Substitutions in a minibinder against an SMP-30/Gluconolactonase/LRE-like protein

An arginine on one of the target's strands stands out at this site: the starting binder meets it with an aspartate, a glutamate and the backbone of a glycine. Other arginines lie nearby, along with nonpolar strand residues and a leucine-rich helix. The target is an SMP-30/Gluconolactonase/LRE-like region domain-containing protein from Actinomycetes, possibly just one domain of it, and the binder is a helical minibinder of 81 residues.

Target sequence: MRPGPLALVAALLLTTLAAPARATTDRHWPDVLRPAATNQFPEGVAWDPSRRALLVGSLTPARITAVAADATTTTVVTDPELPAFLGLEVDRAHQRIVAVHGAPGLPGGLAAYDLRTGTRAWSVPLPGAPNDVAVDPRGTAYVTDTTGSVYRVDRAGRVSTVVTDPRLGPELGVNGIAWHPDGYLLLATFVTGRLFRLQPGGELRELTLRTPLTGADGIALRRDGTLVVVTNALAPVPGASAAVHELVLRRDSALAYRVTPWADPAPTTVAATPHGDYVLDGHLDVLLGGGTSTDFVLRRR

Starting binder sequence: SEEELLARSTEVFVQALEAYENGELEEFFEARADPDDKFMQDFHVLFYLFVVDGDRDGDGETPEEIFRLMVAAMRHAMADQ

Backbone model:
Amino acid sequence: MRPGPLALVAALLLTTLAAPARATTDRHWPDVLRPAATNQFPEGVAWDPSRRALLVGSLTPARITAVAADATTTTVVTDPELPAFLGLEVDRAHQRIVAVHGAPGLPGGLAAYDLRTGTRAWSVPLPGAPNDVAVDPRGTAYVTDTTGSVYRVDRAGRVSTVVTDPRLGPELGVNGIAWHPDGYLLLATFVTGRLFRLQPGGELRELTLRTPLTGADGIALRRDGTLVVVTNALAPVPGASAAVHELVLRRDSALAYRVTPWADPAPTTVAATPHGDYVLDGHLDVLLGGGTSTDFVLRRR
Amino acid sequence: SEEELLARSTEVFVQALEAYENGELEEFFEARADPDDKFMQDFHVLFYLFVVDGDRDGDGETPEEIFRLMVAAMRHAMADQ
Repeated sequence: MRPGPLALVAALLLTTLAAPARATTDRHWPDVLRPAATNQFPEGVAWDPSRRALLVGSLTPARITAVAADATTTTVVTDPELPAFLGLEVDRAHQRIVAVHGAPGLPGGLAAYDLRTGTRAWSVPLPGAPNDVAVDPRGTAYVTDTTGSVYRVDRAGRVSTVVTDPRLGPELGVNGIAWHPDGYLLLATFVTGRLFRLQPGGELRELTLRTPLTGADGIALRRDGTLVVVTNALAPVPGASAAVHELVLRRDSALAYRVTPWADPAPTTVAATPHGDYVLDGHLDVLLGGGTSTDFVLRRR
Repeated sequence: SEEELLARSTEVFVQALEAYENGELEEFFEARADPDDKFMQDFHVLFYLFVVDGDRDGDGETPEEIFRLMVAAMRHAMADQ
């Protein structure tokens, strides 16, 4: 420590004054939401501040449902032309929902909807196996392709490739994606459990981990810059397990300061909200086993 | 409260960092060991993770930057209490 104790105290207080104004975590939002839902099997979740609700996708039909604090549901989007929704994200500044669509054996893509009306603005095809999406402050969407690519889709639906890189594969490769306010993307890979920074210009840099995030699916960046990573064992990868990992991001590494074996068996992703982090289990383990479901789970970390 | 967490974390961090630089860190935490003090238990674990072990992972973060990361972690750890 080079500065004196008083100078350090002043500097430390200044650096933490921007702590998020977190609402009380348990007044109006419960620890567990179990909305009734017949065979929806949602994989993605996003926070919608305009509705004060969690938006979830649906595997059949392609539907986006808003879940309120009392577990009531409202349909926001129905798109009969698409087979299913996977990852989704809310772009409040541009009044948009962007949702990855696809199904086994069918081409995938990204679709954009008006946040208030649910009206489709566009749907565009994407190569490979698109899975999850993040949005930057300009409304540009970035979509992960689990075969090893990240695509850019602008507000008008124009597609380009940001990067294709072997470190983002092999299949099942890059999965969870989040925009960092410092101007880059965070990426996590499922099979290899690695974490990366991706500049919009295509520069890919790995963040060193002491323990791999094997089974990494969805990720969310909290307002204070900490990262939440959901892992699962929905594919047979040695060492994968259902857990929620909480990390701090450093310049060249990330440190997991808490790892929680998860109560729900098949979590896929998480939404960071002013009311806490809600981890989605859409019962995809049941679906893969040929079963049916009557609800899904949103559990607060 | 958030203000109380920040104030206490700042005070203890400065003291712990001074003890660390003086080779007295083990004594510092031993003197403050209390099975009923959840704050000090979490702080002890996270100080070793971020400061002691963190010195090995990368140079270039200032003590202020490390403290910000550690307070973020403390905030979440304490919120579960």

Every structure here is a computer model, and every effect on binding is judged from the modelled interface rather than measured. Each trial alters the working design, meaning the best one so far, and is compared with it.

1. What happens when the binder takes E61Y in a loop and R68Y in helix 4? Prediction: The pair is computed to be strongly unfavorable and is dropped. Binder E61 forms a salt bridge with target R250, rests against it and hydrogen-bonds to the R251 backbone, while binder R68 only grazes target T15 and T16. The variant cannot be placed reliably, so its contacts are unknown. Losing an acid beside R250 may matter, but the two substitutions are not separated.

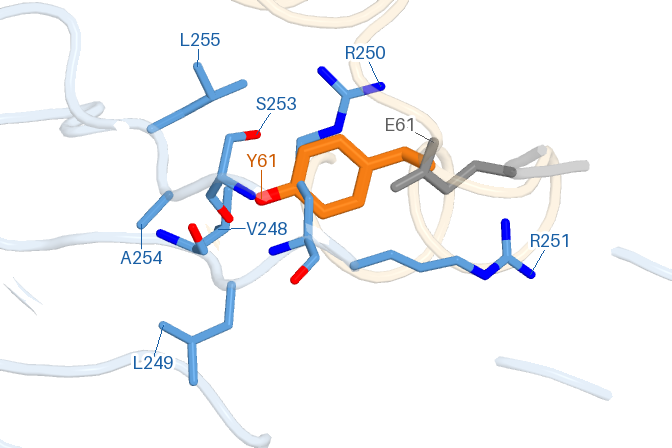
E61Y near target R250 and R251, with the variant overlaid on the earlier pose, the old side chain gray, the new one orange and target residues blue. Here and below, any dashes link polar atoms that lie close in one sampled model; the discussion ignores those that don't recur across predictions.

2. How does R68N, in helix 4, fare alone? Prediction: It underperforms in silico, and R68 stays. Asparagine is shorter than arginine and uncharged, and the model finds no dependable pose with it. The faint contact of R68 with target T15 and T16 does little to explain the loss.

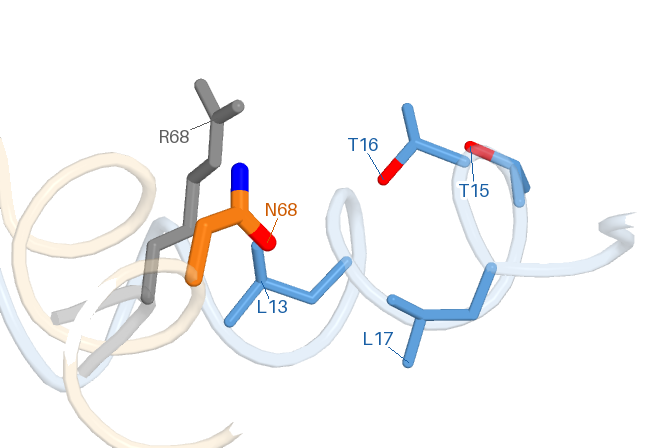
R68N beside target L13, T15, T16 and L17.

3. What is the effect of F50V in helix 3 together with H76Y in helix 4? Prediction: The predicted effect is strongly negative, so neither is kept. Binder F50 lies against target V248 and L255. Binder H76 fits against target R222 and Y257 and hydrogen-bonds to R222 and D224, with a backbone bond to R258. The variant has no trustworthy pose. Valine may cover too little nonpolar surface, tyrosine may be too large for the histidine's polar niche, or both.

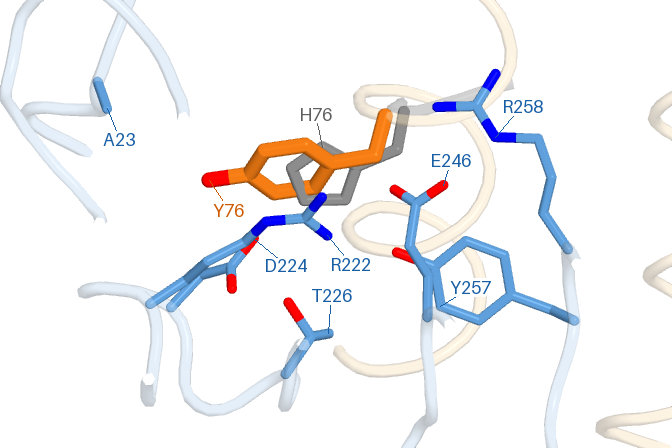
H76Y among target R222, D224, Y257 and R258.

4. What does V45E do in helix 3? Prediction: It outperforms in silico and enters the working design. Neither the valine nor the glutamate holds a steady contact with the target, so contacts do not explain the gain. An extra negative charge may suit this arginine-rich site from a distance.

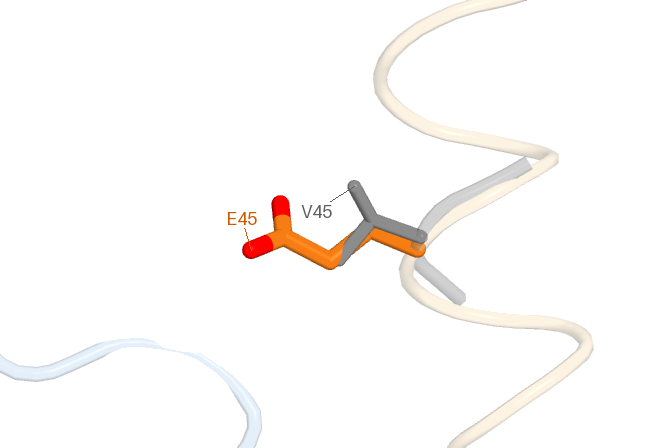
V45E, with no target residue close enough to be drawn.

5. How does G54E, also in helix 3, compare? Prediction: The substitution is computed to be unfavorable, and glycine remains. Binder G54 makes a backbone hydrogen bond to target R250, whereas E54 leans on R250 and forms salt bridges with it and R210. However, binder D57 loses its bridges to those same arginines, and binder L6 loses contact with target L13. The new acid seems to displace an existing partner rather than add to it.

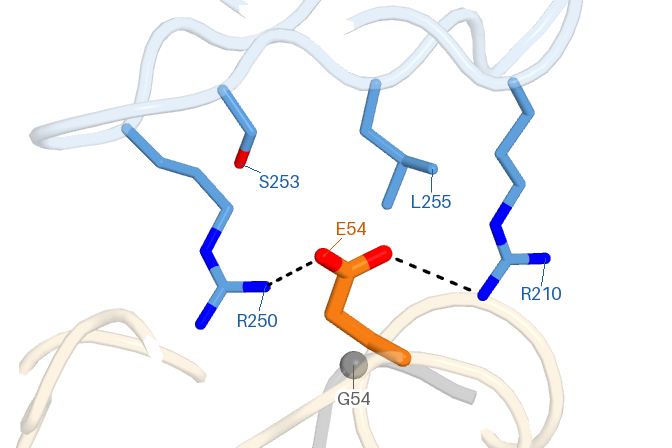
G54E near target R210, R250, S253 and L255.

6. What follows from E61L in the loop with L69K in helix 4? Prediction: The variant underperforms by a wide margin in silico and is set aside. Leucine cannot reproduce the salt bridge from binder E61 to target R250, and lysine puts a charge where binder L69 meets nonpolar target V248. Either could be costly, but no reliable pose is available to check. As in trial 1, the effect of replacing E61 is not isolated.

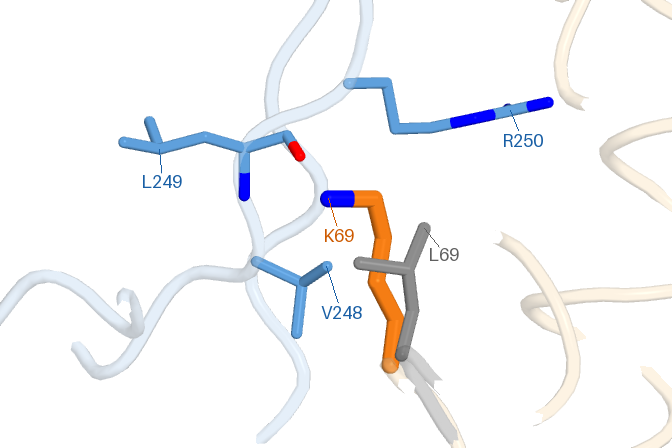
L69K near target V248, L249 and R250, with the variant overlaid on the earlier pose.

7. What comes of L49F in helix 3 with A77F in helix 4? Prediction: The predicted effect is positive, and both are carried forward. Binder L49 touches target L255 and Y257, while F49 spreads across V248, R250, S253, A254 and L255. Binder A77 scarcely reaches target R258, while F77 lies against both Y257 and R258. Target R210 gains a salt bridge with binder E45 but loses its bonds to D53 and D57, and binder G54 lets go of target R250. The broad rings plausibly cover the strands more fully, though neither can be credited alone.

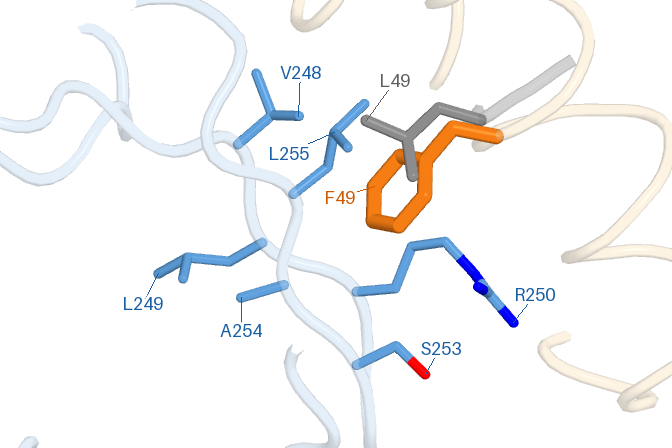
L49F near target V248, R250, S253, A254 and L255, with the old binder overlaid on the new pose.

8. How does the design respond to L6A in helix 1? Prediction: The computed effect is about neutral, and L6 is retained. Alanine gives up the leucine's contact with target T16, and the pose shifts. Binder T10 leaves target V9, and binder V14 leaves target P5 and L8. Meanwhile binder D59 settles against target R250 and R251 and hydrogen-bonds to the D252 backbone. These gains may offset the losses.

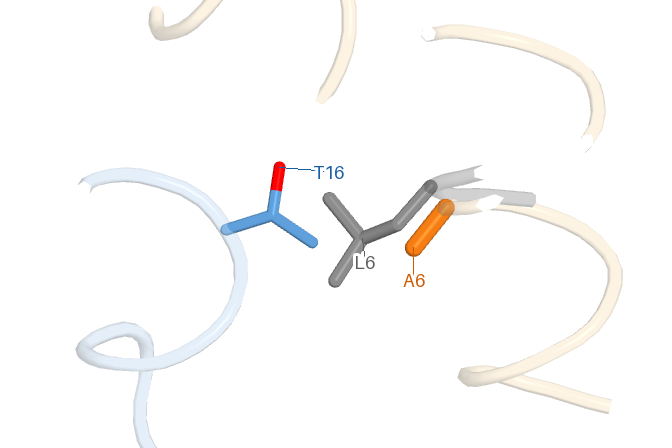
L6A beside target T16.

9. What results from E21D in helix 1 with F49R in helix 3? Prediction: Together they are computed to be highly unfavorable, leaving the working design unchanged. Binder E21 only brushes target R2, while D21 rests on it and forms a salt bridge. Binder R49 trades the ring's broad packing for a hydrogen bond to the target Y257 backbone. Binder F50 gains contact with Y257, and binder D53 and G54 regain backbone bonds to target R210 and R250, but the E45 salt bridge to R210 goes. Loss of the ring is the likelier cause, although this is an inference from a paired change.

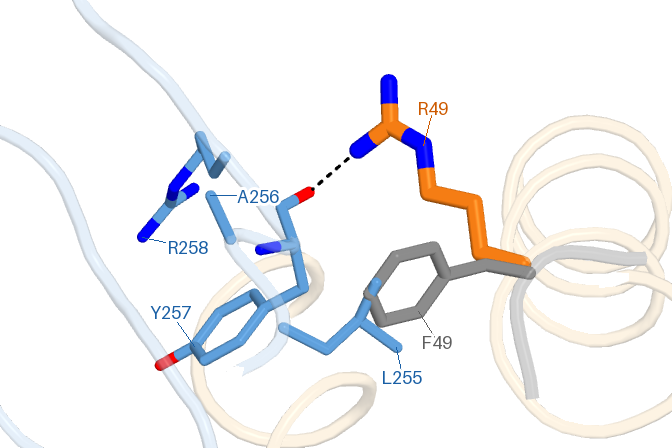
F49R near target L255, A256, Y257 and R258, with the old binder overlaid on the new pose.

10. What does E45D do in helix 3? Prediction: Its predicted effect is negative, so E45 stays. Both acids form a salt bridge with target R210, but only glutamate also lies against target L255. With the charge unchanged, the extra methylene of glutamate appears to supply useful reach and packing in this pose.

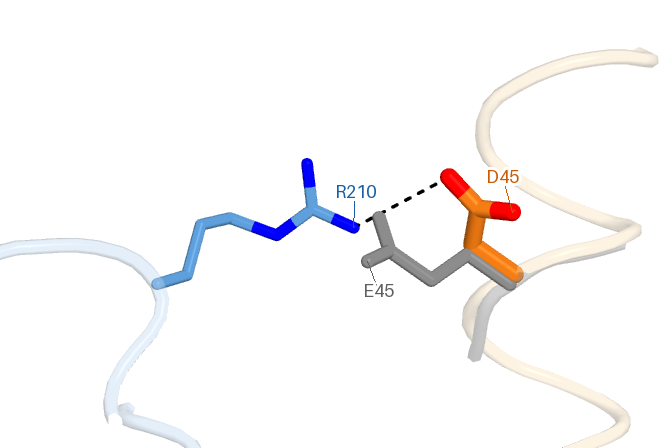
E45D beside target R210, with the old binder overlaid on the new pose.

11. How does D59Y in the loop fare? Prediction: It performs about equally in silico and is not adopted. Binder D59 forms a salt bridge with target R250, whereas tyrosine rests against target L249 and R250 and hydrogen-bonds to the L249 backbone. One kind of interaction seems to replace another of similar worth.

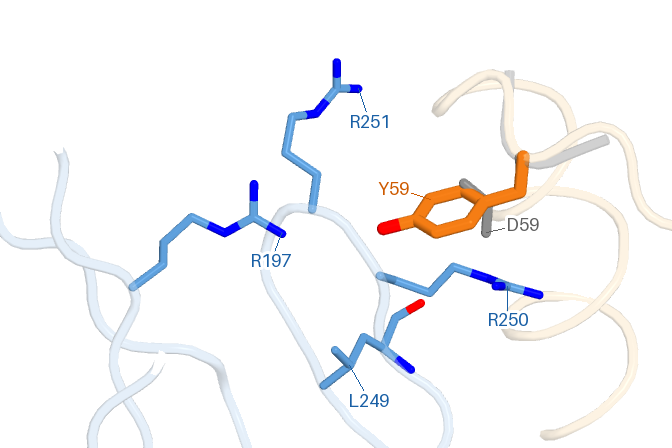
D59Y near target L249, R250 and R251, with the old binder overlaid on the new pose.

12. What happens with K38D and D53E, both in helix 3? Prediction: The pair is computed to be favorable, and both join the working design. Binder E53 keeps the backbone hydrogen bond that D53 makes to target R250 and adds salt bridges with R210 and R250, while binder V14 loses contact with target P5. Binder position 38 has no stable contact before or after. The longer acid offers the more direct explanation, but the charge reversal at 38 could also contribute.

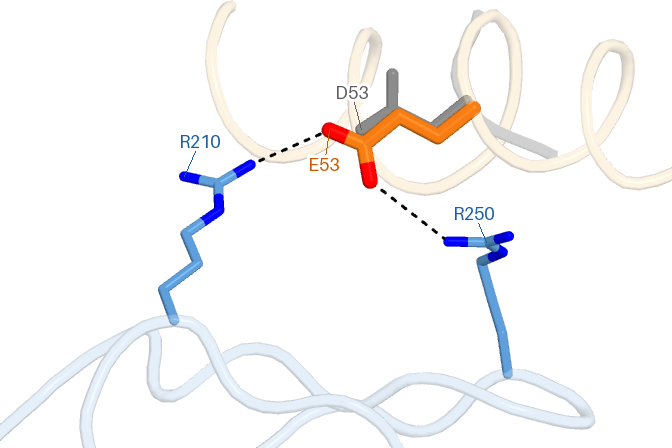
D53E with target R210 and R250.

13. What is the effect of L17V in helix 1 with D57H in helix 3? Prediction: This variant underperforms badly in silico and is discarded. Binder L17 makes only glancing contact with target L8, while binder D57 forms a salt bridge with target R250. The altered binder has no dependable placement. A mostly neutral histidine would probably forfeit that bridge, and valine is less suited to helices than leucine, so either may be responsible.

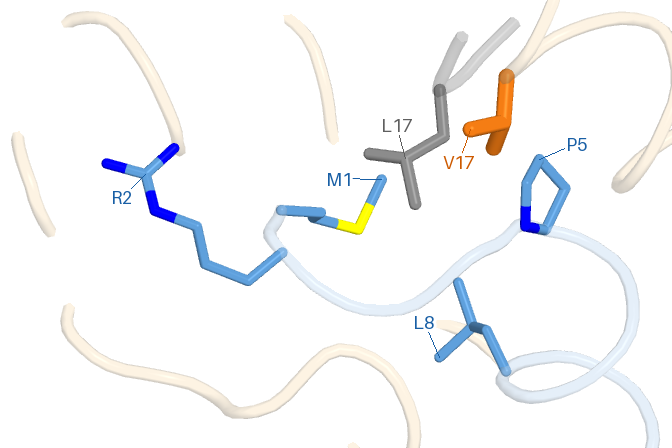
L17V near target M1, R2, P5 and L8.

14. How does D42L in helix 3 compare? Prediction: It outperforms the working design in silico and is kept. Binder D42 has no steady target contact, L42 just brushes target Y257, and binder F77 loses its packing against that tyrosine. These contacts hardly explain the gain. Leucine may suit the aromatic neighborhood or stabilize the helix.

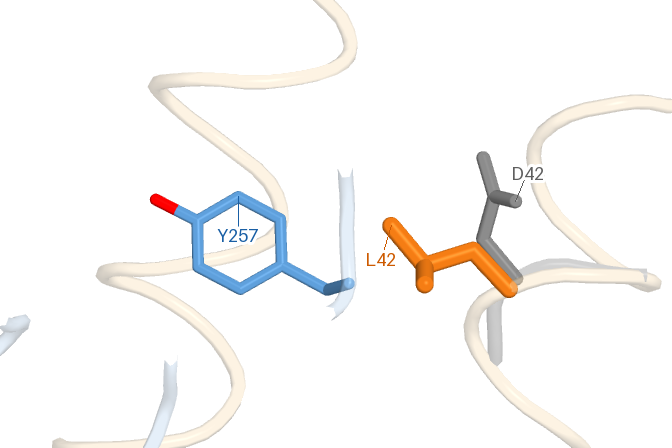
D42L beside target Y257.

The best design overall comes from trial 14 and carries K38D, D42L, V45E, L49F, D53E and A77F. It far outperforms the starting binder in silico, and its interface is modelled with confidence.

Final binder sequence: SEEELLARSTEVFVQALEAYENGELEEFFEARADPDDDFMQLFHELFYFFVVEGDRDGDGETPEEIFRLMVAAMRHFMADQ

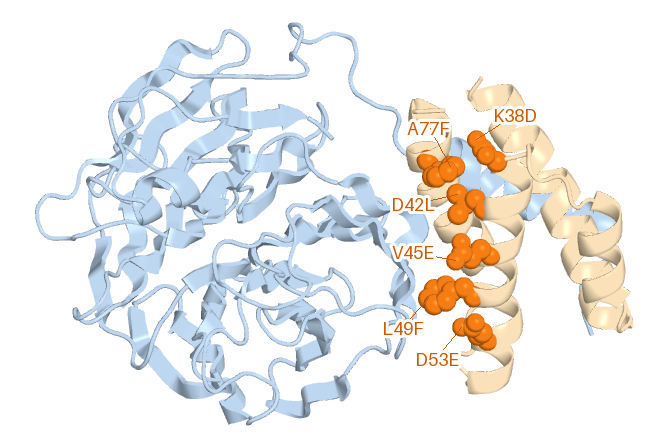
The whole final complex, with the target pale blue, the binder pale orange and the side chains that differ from the start as orange spheres.

The predictions favor a binder that covers the target's nonpolar strand residues and meets the surrounding arginines with acids. Binder L46, F49 and F50 supply the nonpolar center over target V248, with the ring at 49 extending to R250 and L255. Glutamate is preferred to aspartate at binder position 45, where it reaches target R210 and L255. Binder E53, D57 and D59 all pair with target R250, although 59 also tolerates tyrosine. Leucine is favored over aspartate at binder position 42, for unclear reasons.

In helix 4, the favored design sets H76 among target R222, D224 and Y257, F77 against target R258, and D80 in salt bridges with target R258 and R301. Binder helices 1 and 4 also hold the target's leucine-rich helix, with F13 and F67 against target L12, while binder position 6 accepts alanine with little predicted change.

The predictions argue against shortening binder E45, adding a competing acid at G54, or replacing R68 with asparagine. More tentatively, because the evidence comes from paired substitutions, they also disfavor removing the binder's rings at 49 and 50, removing its acids at 57 and 61, putting a charge at 69, or enlarging H76.